User: The target is a polysialyltransferase family glycosyltransferase from Enterococcus faecium.

Target sequence: MKTAFIAWTPLHLINILNVYQNFYRESKGDLFIYSEFENARRYSERIKELGLFNDVVFVNHRKIGSSFKRKINLLTNHNQFFSDDLSVYDEIFIQGENYFTKILFSNVYKKNPDVKLNYIEDGLGTYLKKSIFSTSKNVQRVFKILNKNSICKKKIDDYFVYCPEFLLYDVKNIKKIPKIDENSQFMKNIQSIFGIEEVFVVDKCIFFDQPL

Starting minibinder sequence: SEEFLKELKKQVGEKLPTVEKAIEDAGGDRKKAFKFLKKQAKDANEYNLQLLAMMEVDGADDEQLAAVQRSFNTIESEDDKKEFVEAVFNEVYN

The predicted pose of the binder on its target:
Amino acid sequence: MKTAFIAWTPLHLINILNVYQNFYRESKGDLFIYSEFENARRYSERIKELGLFNDVVFVNHRKIGSSFKRKINLLTNHNQFFSDDLSVYDEIFIQGENYFTKILFSNVYKKNPDVKLNYIEDGLGTYLKKSIFSTSKNVQRVFKILNKNSICKKKIDDYFVYCPEFLLYDVKNIKKIPKIDENSQFMKNIQSIFGIEEVFVVDKCIFFDQPL
Amino acid sequence: SEEFLKELKKQVGEKLPTVEKAIEDAGGDRKKAFKFLKKQAKDANEYNLQLLAMMEVDGADDEQLAAVQRSFNTIESEDDKKEFVEAVFNEVYN
């Protein structure tokens, strides 16, 4: 089984590592890091050095161009980042939607229309509003007119959250993300990746002693 | 490149002066300019060329223009062609 995980914040990386380690360790997991945050390249290199994933793909956000060009590429399914070497994935994990997640999912879906789309909590906003993988009304109108598979109407299969009891809405399939053990190898890996000295874990959230 | 791209660039180029003037008359407001251009278009083909010309003004490359035109060419209904052009404009310029 081959899995793909998409990160564009440091918190995304932590939650992905937790889900991967606890639910998908037997899979060949690829990590896609979109460089929209400080130190993204450095963290990707450290994750790769630790050998935690099958592959770590660093995506430089500066190659994307303007919002204008990104929108045209999405509408035409233009693959400027994923030549013919993109793997076939059985499951893909998102923590929200941006241009990169939409383009990556579009290309993964094209190669496997049966791909399972899973969601991982990205913060407190997850509990207030149900995450829907969808496109704008205009993108949906274009795809409908072109008689394309609705790659942006894919229902989220599994929700991975720390505290299912705090969701203000119902979802079909919920998986509880385990609490992080302060003394685990997982925590040591987190400290090594981020170069942090101290991490505080409280029942419902994780606190960092220093900025990431 | 292809004969398709050469002909497309010619047709888009013929629309550039009209689209550039509409943008100028609208004070740079692409939404106002395109609303005016829509009223001037005689059919969906002209409406689509107005879209492509504005996209070229705003930095779309030849492959992006060709990709939009290829998609447009798969549409049979005149009404669906017009809706396609409008939806593409609204997404790109929103």

Advisor: Nothing here is measured in a lab: the structures and the effect of every swap are computer predictions.

User: The first candidate swaps the binder's Tyr93 to Ile. This tyrosine, at the end of helix 5, rests against the target's Phe68. What happens?

Advisor: Computed binding holds steady, so the starting sequence remains the working design. Ile93 finds no lasting contact, and the binder's Met55 and Asn94 lose touch with target Phe68 and Lys71, respectively, while Val92 gains a contact with Lys71. The ring at 93 appears dispensable.

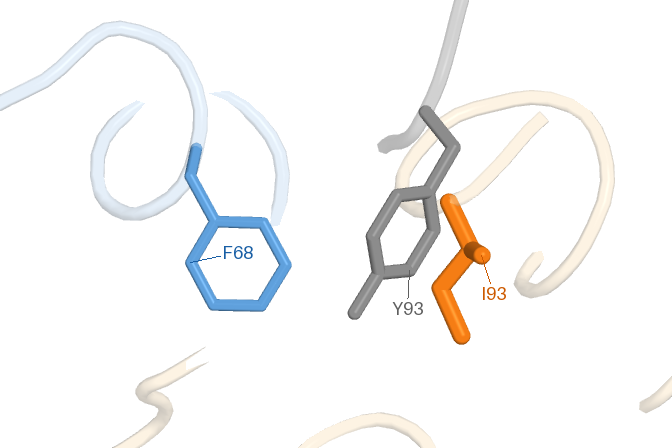
Tyr93 to Ile beside target Phe68, with the old side chain in gray, the new one in orange and the target in blue. These views use one predicted model apiece and draw its polar contacts as dashes; the description keeps to bonds found in a majority of the models.

User: What about Ala87 to Ile with Val88 to Trp? In helix 5, Ala87 lies against target Arg141 and Val88 against target Leu75.

Advisor: The modelled interface deteriorates sharply, and the pair is dropped. The binder has no reliable predicted placement, so there are no new contacts to read. Two larger neighbors may crowd a close-fitting surface, though their effects cannot be separated.

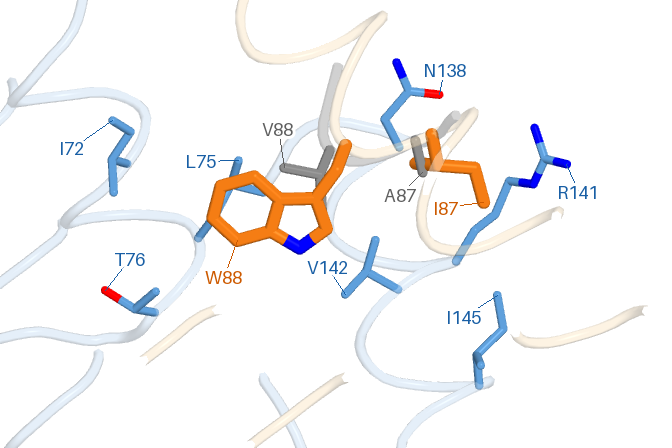
Ala87 to Ile and Val88 to Trp, with target residues including Leu75 and Arg141.

User: And Gly59 to Arg with Ala87 to Gly? Gly59, in a loop, grazes target Phe68 and Lys69, while Ala87 meets Arg141.

Advisor: This candidate ranks about the same and is not kept. Arg59 has no stable partner, and Gly87 only brushes target Val142. The binder's Gln64 and Glu91 each lose a hydrogen bond, and Val92 leaves target Ile72. The contacts don't explain why these losses are tolerated.

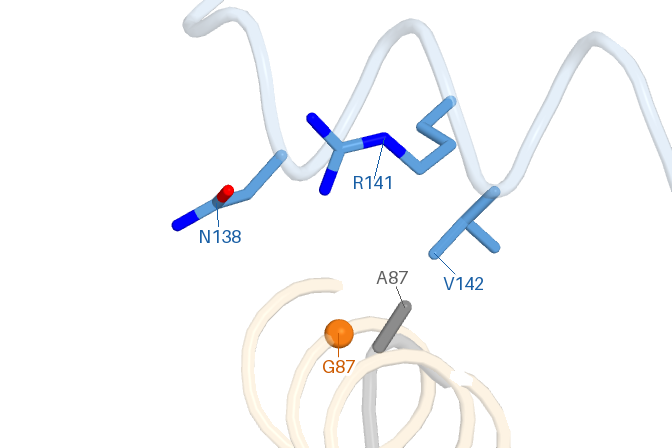
Ala87 to Gly near target Asn138, Arg141 and Val142.

User: How about Ala67 to Gly with Asn90 to Glu? Ala67 in helix 4 sits against target Thr76, and Asn90 in helix 5 just reaches target Asn138.

Advisor: Computed binding goes up, and both swaps enter the working design. Gly67 hardly touches Thr76, while Glu90 forms a salt bridge with target Arg141. Pairing a negative side chain with that positive one is a plausible source of the gain, but neither swap is tested alone.

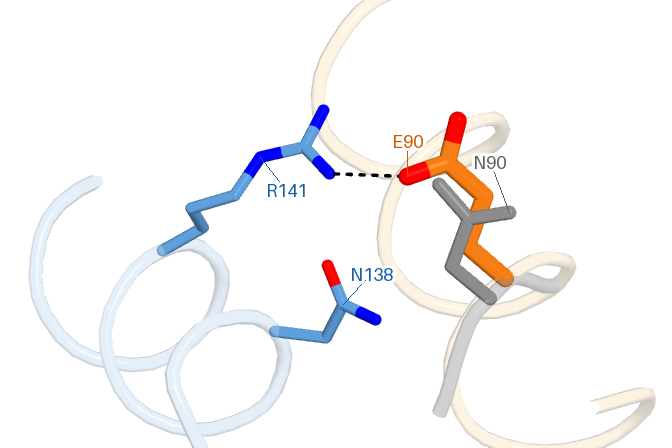
Asn90 to Glu with target Asn138 and Arg141.

User: What do Glu83 to Trp and Val92 to Lys do? Both are in helix 5. Glu83 forms a salt bridge with target Arg141 and touches Ile145, and Val92 lies on target Phe68 and Ile72.

Advisor: The candidate ranks far worse and is discarded. The prediction cannot place the binder with confidence. Tryptophan removes a charge pairing and adds bulk, while lysine brings a charge to a hydrophobic patch, so either could be responsible.

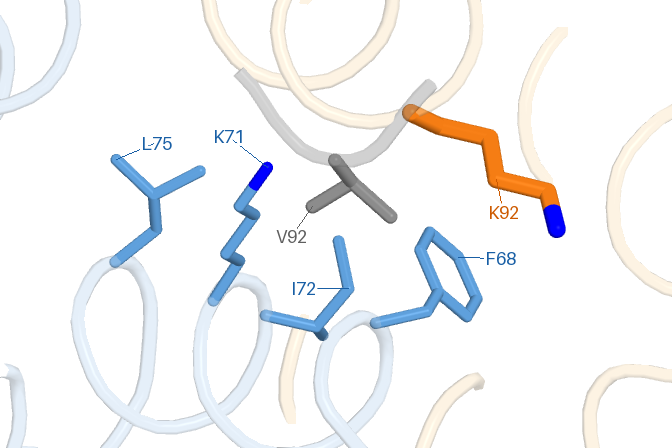
Val92 to Lys with target Phe68, Lys71, Ile72 and Leu75.

User: Suppose Val92 goes to Tyr, along with Glu91 to Asp. Besides Val92's contacts with target Phe68 and Ile72, Glu91 hydrogen-bonds to target Ser136 and, through its backbone, to Lys71. It also lies against Lys71, Leu75, Asn138 and Val139.

Advisor: Computed binding goes down steeply, again without a dependable bound structure, and the working design stays. Aspartate may be too short to cover glutamate's contacts, or tyrosine too large for valine's space. Both candidates that replace Val92 fare badly, though each carries a second swap.

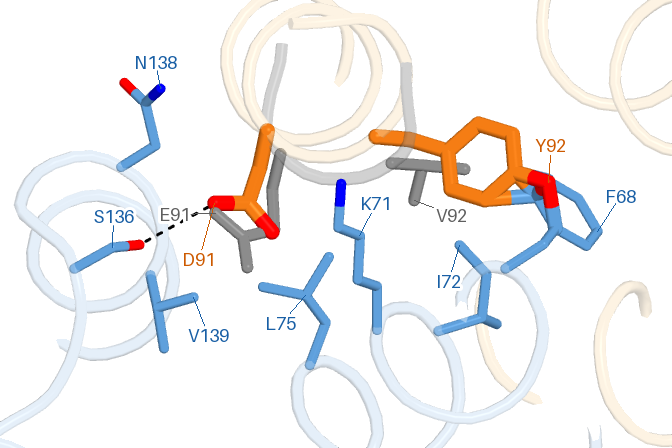
Glu91 to Asp and Val92 to Tyr, with target residues including Phe68, Ile72, Leu75 and Ser136.

User: What about Asp80 to Lys alone? This helix 5 aspartate only skims target Ile145.

Advisor: The ranking is essentially unchanged, so Asp80 stays. Lys80 skims Ile145 too, and the binder's Glu83 loses its salt bridge to Arg141. Position 80 seems peripheral enough to accept either charge, and that bridge looks nonessential here.

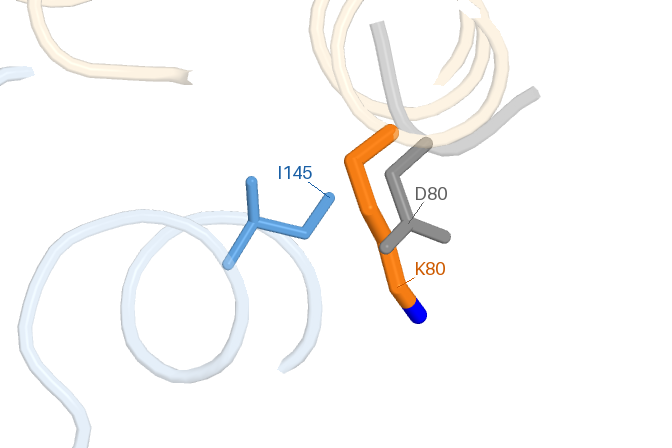
Asp80 to Lys beside target Ile145.

User: And Gln64 to Phe with Asp80 to Tyr? Asp80 has that faint contact with Ile145. Gln64, in helix 4, hydrogen-bonds to target Asn73 and the backbone of Lys69, and rests on Lys69 and Ile72.

Advisor: The modelled interface deteriorates greatly, and neither swap is kept. Phe64 touches Lys69, Ile72 and Asn73, but its ring cannot make either hydrogen bond. Tyr80 remains at the fringe. Elsewhere, the binder's Asp58 loses target Phe68, and Glu91 loses Asn138. The missing glutamine bonds are the likelier cause, although Tyr80 is not ruled out.

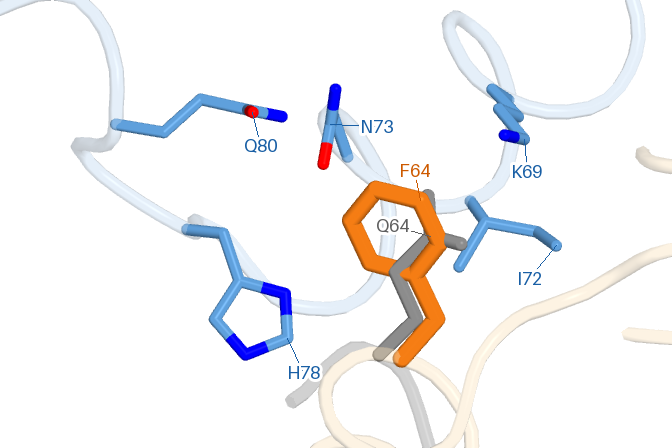
Gln64 to Phe with target residues including Lys69, Ile72 and Asn73.

User: What if Ala87, which lies against target Arg141, goes to Lys?

Advisor: Computed binding stays level, and alanine is retained. Lys87 also lies against Arg141. The binder's Glu90 loses its salt bridge to that arginine, while Glu83 packs against it. Position 87 seems to have room for a long, flexible side chain, and the result casts doubt on how much the Glu90 bridge contributes.

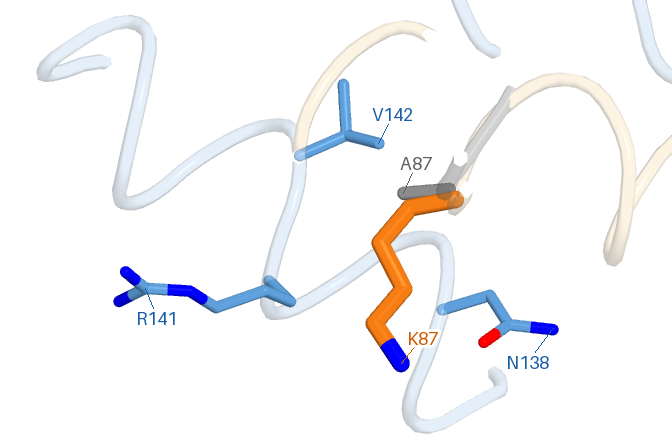
Ala87 to Lys with target Asn138, Arg141 and Val142.

User: How does Ser71 to Asn fare? The binder's Ser71, in helix 4, touches target Leu146.

Advisor: The modelled interface improves, and Asn71 joins the working design. It keeps the Leu146 contact and adds a hydrogen bond to the backbone of target Leu75. The longer amide probably reaches a polar partner that serine cannot.

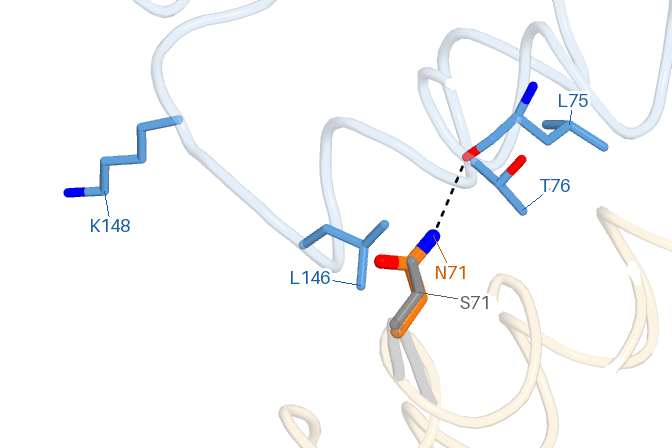
Ser71 to Asn with target Leu75, Thr76, Leu146 and Lys148.

User: What about Asp58 to Pro with Tyr93 to Phe? Asp58 in helix 3 and Tyr93 in helix 5 both contact target Phe68.

Advisor: That ranks worse and is set aside. Both new residues still meet Phe68, but the binder's Met55 no longer does, and Asn71 gains a hydrogen bond to target Lys148. Since position 93 tolerates isoleucine, proline is the stronger suspect. It lacks a backbone NH and may distort helix 3.

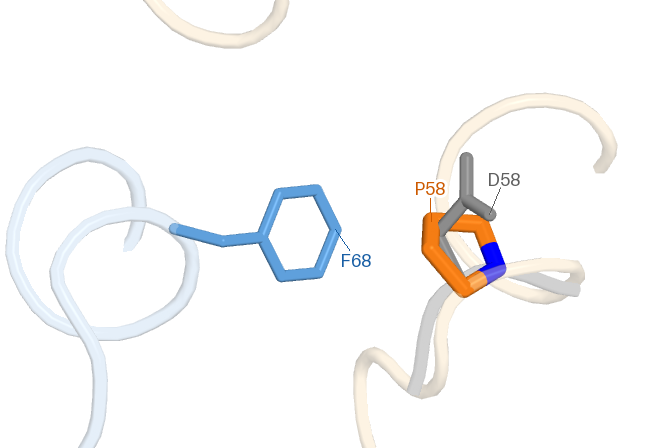
Asp58 to Pro beside target Phe68.

User: And Met55 to Leu with Glu91 to Tyr? Met55 in helix 3 touches target Phe68 and Ile72. Glu91 now lies against target Lys71, Leu75 and Val139, with its bonds to Ser136 and Lys71.

Advisor: Computed binding goes down, so both are left out. Leu55 keeps methionine's contacts, and the binder's Phe84 gains one with target Ile145. Tyr91 preserves the packing and the backbone bond, but touches Ser136 without hydrogen-bonding to it. Losing that bond or the negative charge may be the cost, though Leu55 could contribute.

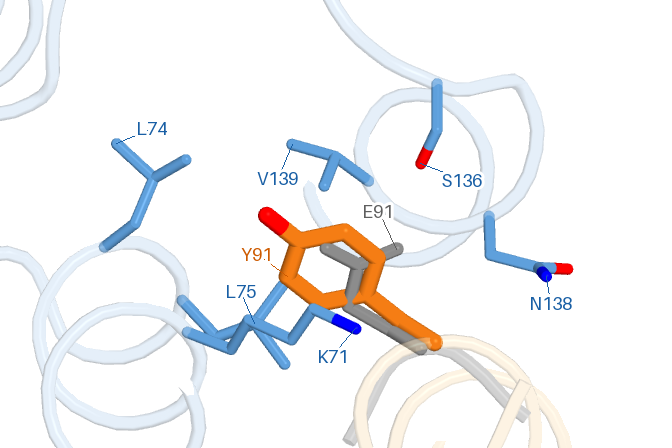
Glu91 to Tyr with target residues including Lys71, Leu75, Ser136 and Val139.

User: What happens with Val68 to Leu? In the working design, this helix 4 valine makes only glancing contact with target Ile72 and Thr76.

Advisor: The candidate ranks better and becomes the working design. Leu68 packs against both residues, although the binder's Met55 gives up Ile72. Leucine's extra reach likely fills a gap, and it also suits a helix better than valine does.

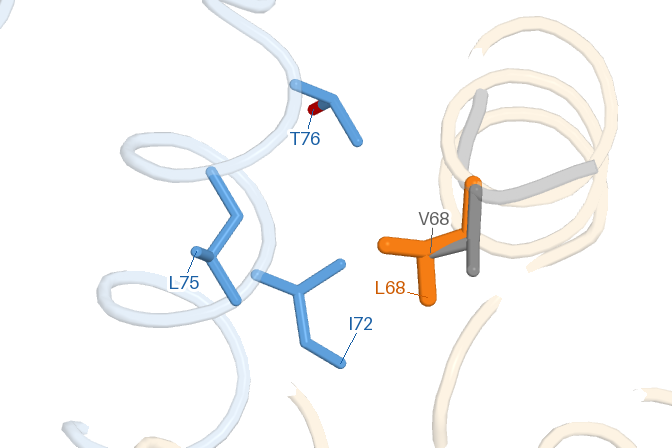
Val68 to Leu with target Ile72, Leu75 and Thr76.

User: How about Glu63 to Asp? Glu63, in helix 4, is just within reach of target His78.

Advisor: There is no real change in computed binding, and Glu63 stays. Asp63 settles against His78, while the binder's Met55 regains Ile72 and Phe84 touches Ile145. These added contacts apparently contribute little.

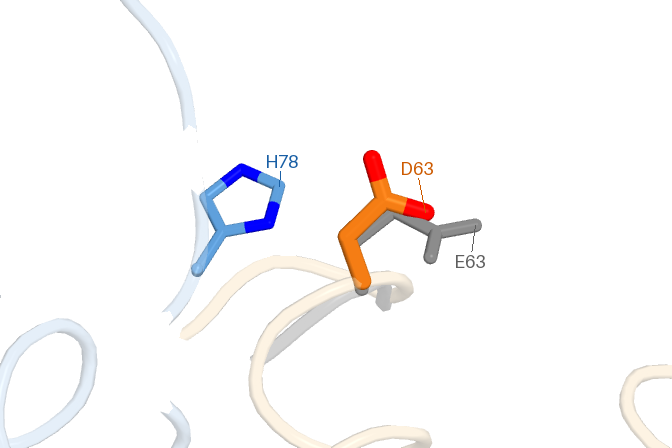
Glu63 to Asp beside target His78.

User: And Leu68 to Thr, at the binder position that packs against target Ile72 and Thr76?

Advisor: The modelled interface deteriorates, so leucine remains. Thr68 scarcely reaches either residue, and Met55 returning to Ile72 does not compensate. Threonine is shaped like valine and is more polar, which supports the idea that this spot favors a longer hydrophobic side chain.

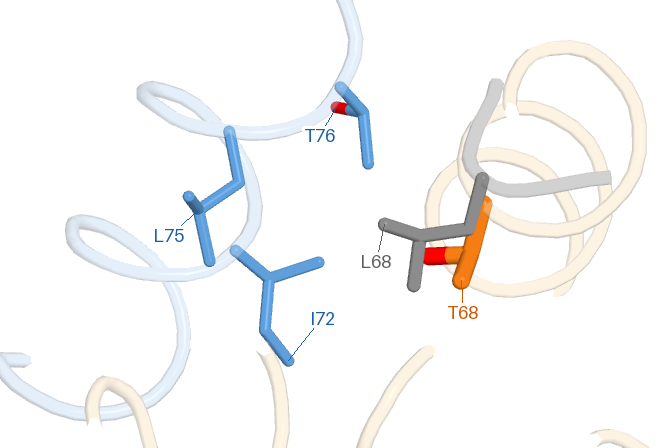
Leu68 to Thr with target Ile72, Leu75 and Thr76.

User: What about Phe84 to Ile? This helix 5 ring lies on target Val142 and Leu146.

Advisor: It ranks worse, and Phe84 is kept. Ile84 touches both residues and Ile145 as well, so the contacts alone don't explain the drop. The broad ring may cover this hydrophobic patch more fully or support the binder's own fold.

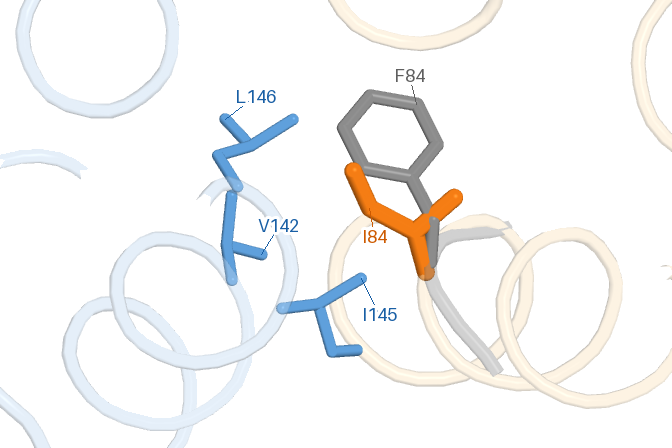
Phe84 to Ile with target Val142, Ile145 and Leu146.

User: Which design comes out best overall?

Advisor: The one carrying Ala67 to Gly, Val68 to Leu, Ser71 to Asn and Asn90 to Glu. It ranks far better than the start, and its interface is predicted with confidence.

Final sequence: SEEFLKELKKQVGEKLPTVEKAIEDAGGDRKKAFKFLKKQAKDANEYNLQLLAMMEVDGADDEQLAGLQRNFNTIESEDDKKEFVEAVFEEVYN

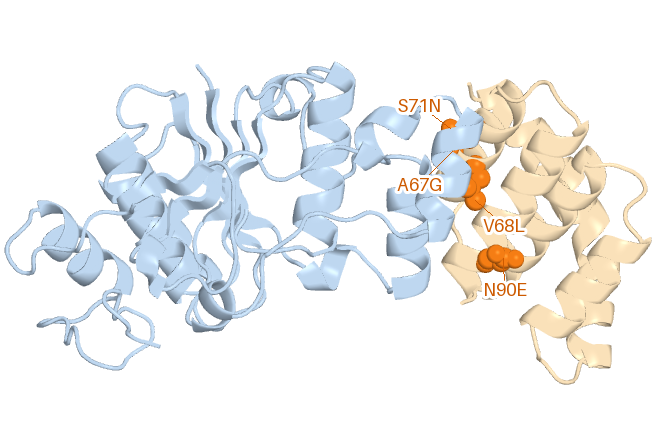
The whole final complex, with the target in pale blue, the binder in pale orange and the changed side chains as orange spheres.

User: So what does this target want from a binder?

Advisor: The predictions favor hydrophobic side chains fitted to two stretches of target helix, with well-placed polar bonds alongside. Single swaps give the clearest evidence: leucine at binder position 68 against target Ile72 and Thr76, phenylalanine at 84 over Val142 and Leu146, and asparagine at 71 bonding to the backbone of Leu75.

Paired swaps suggest, less firmly, keeping the binder's Gln64 for its bonds to target Lys69 and Asn73, and Glu91 for its reach to Ser136. They also point to compact valines at 88 and 92, facing Leu75 and the Phe68 and Ile72 patch. Glu83 and Glu90 complement target Arg141, though either salt bridge can go without a predicted penalty. Binder positions 59, 63, 80, 87 and 93 each tolerate at least one replacement.

The predictions argue against short side chains at 68 and isoleucine at 84. With the caution due to paired swaps, they also disfavor large rings at 64, 88, 91 or 92, a shorter acid at 91, a positive charge at 92 and proline at 58.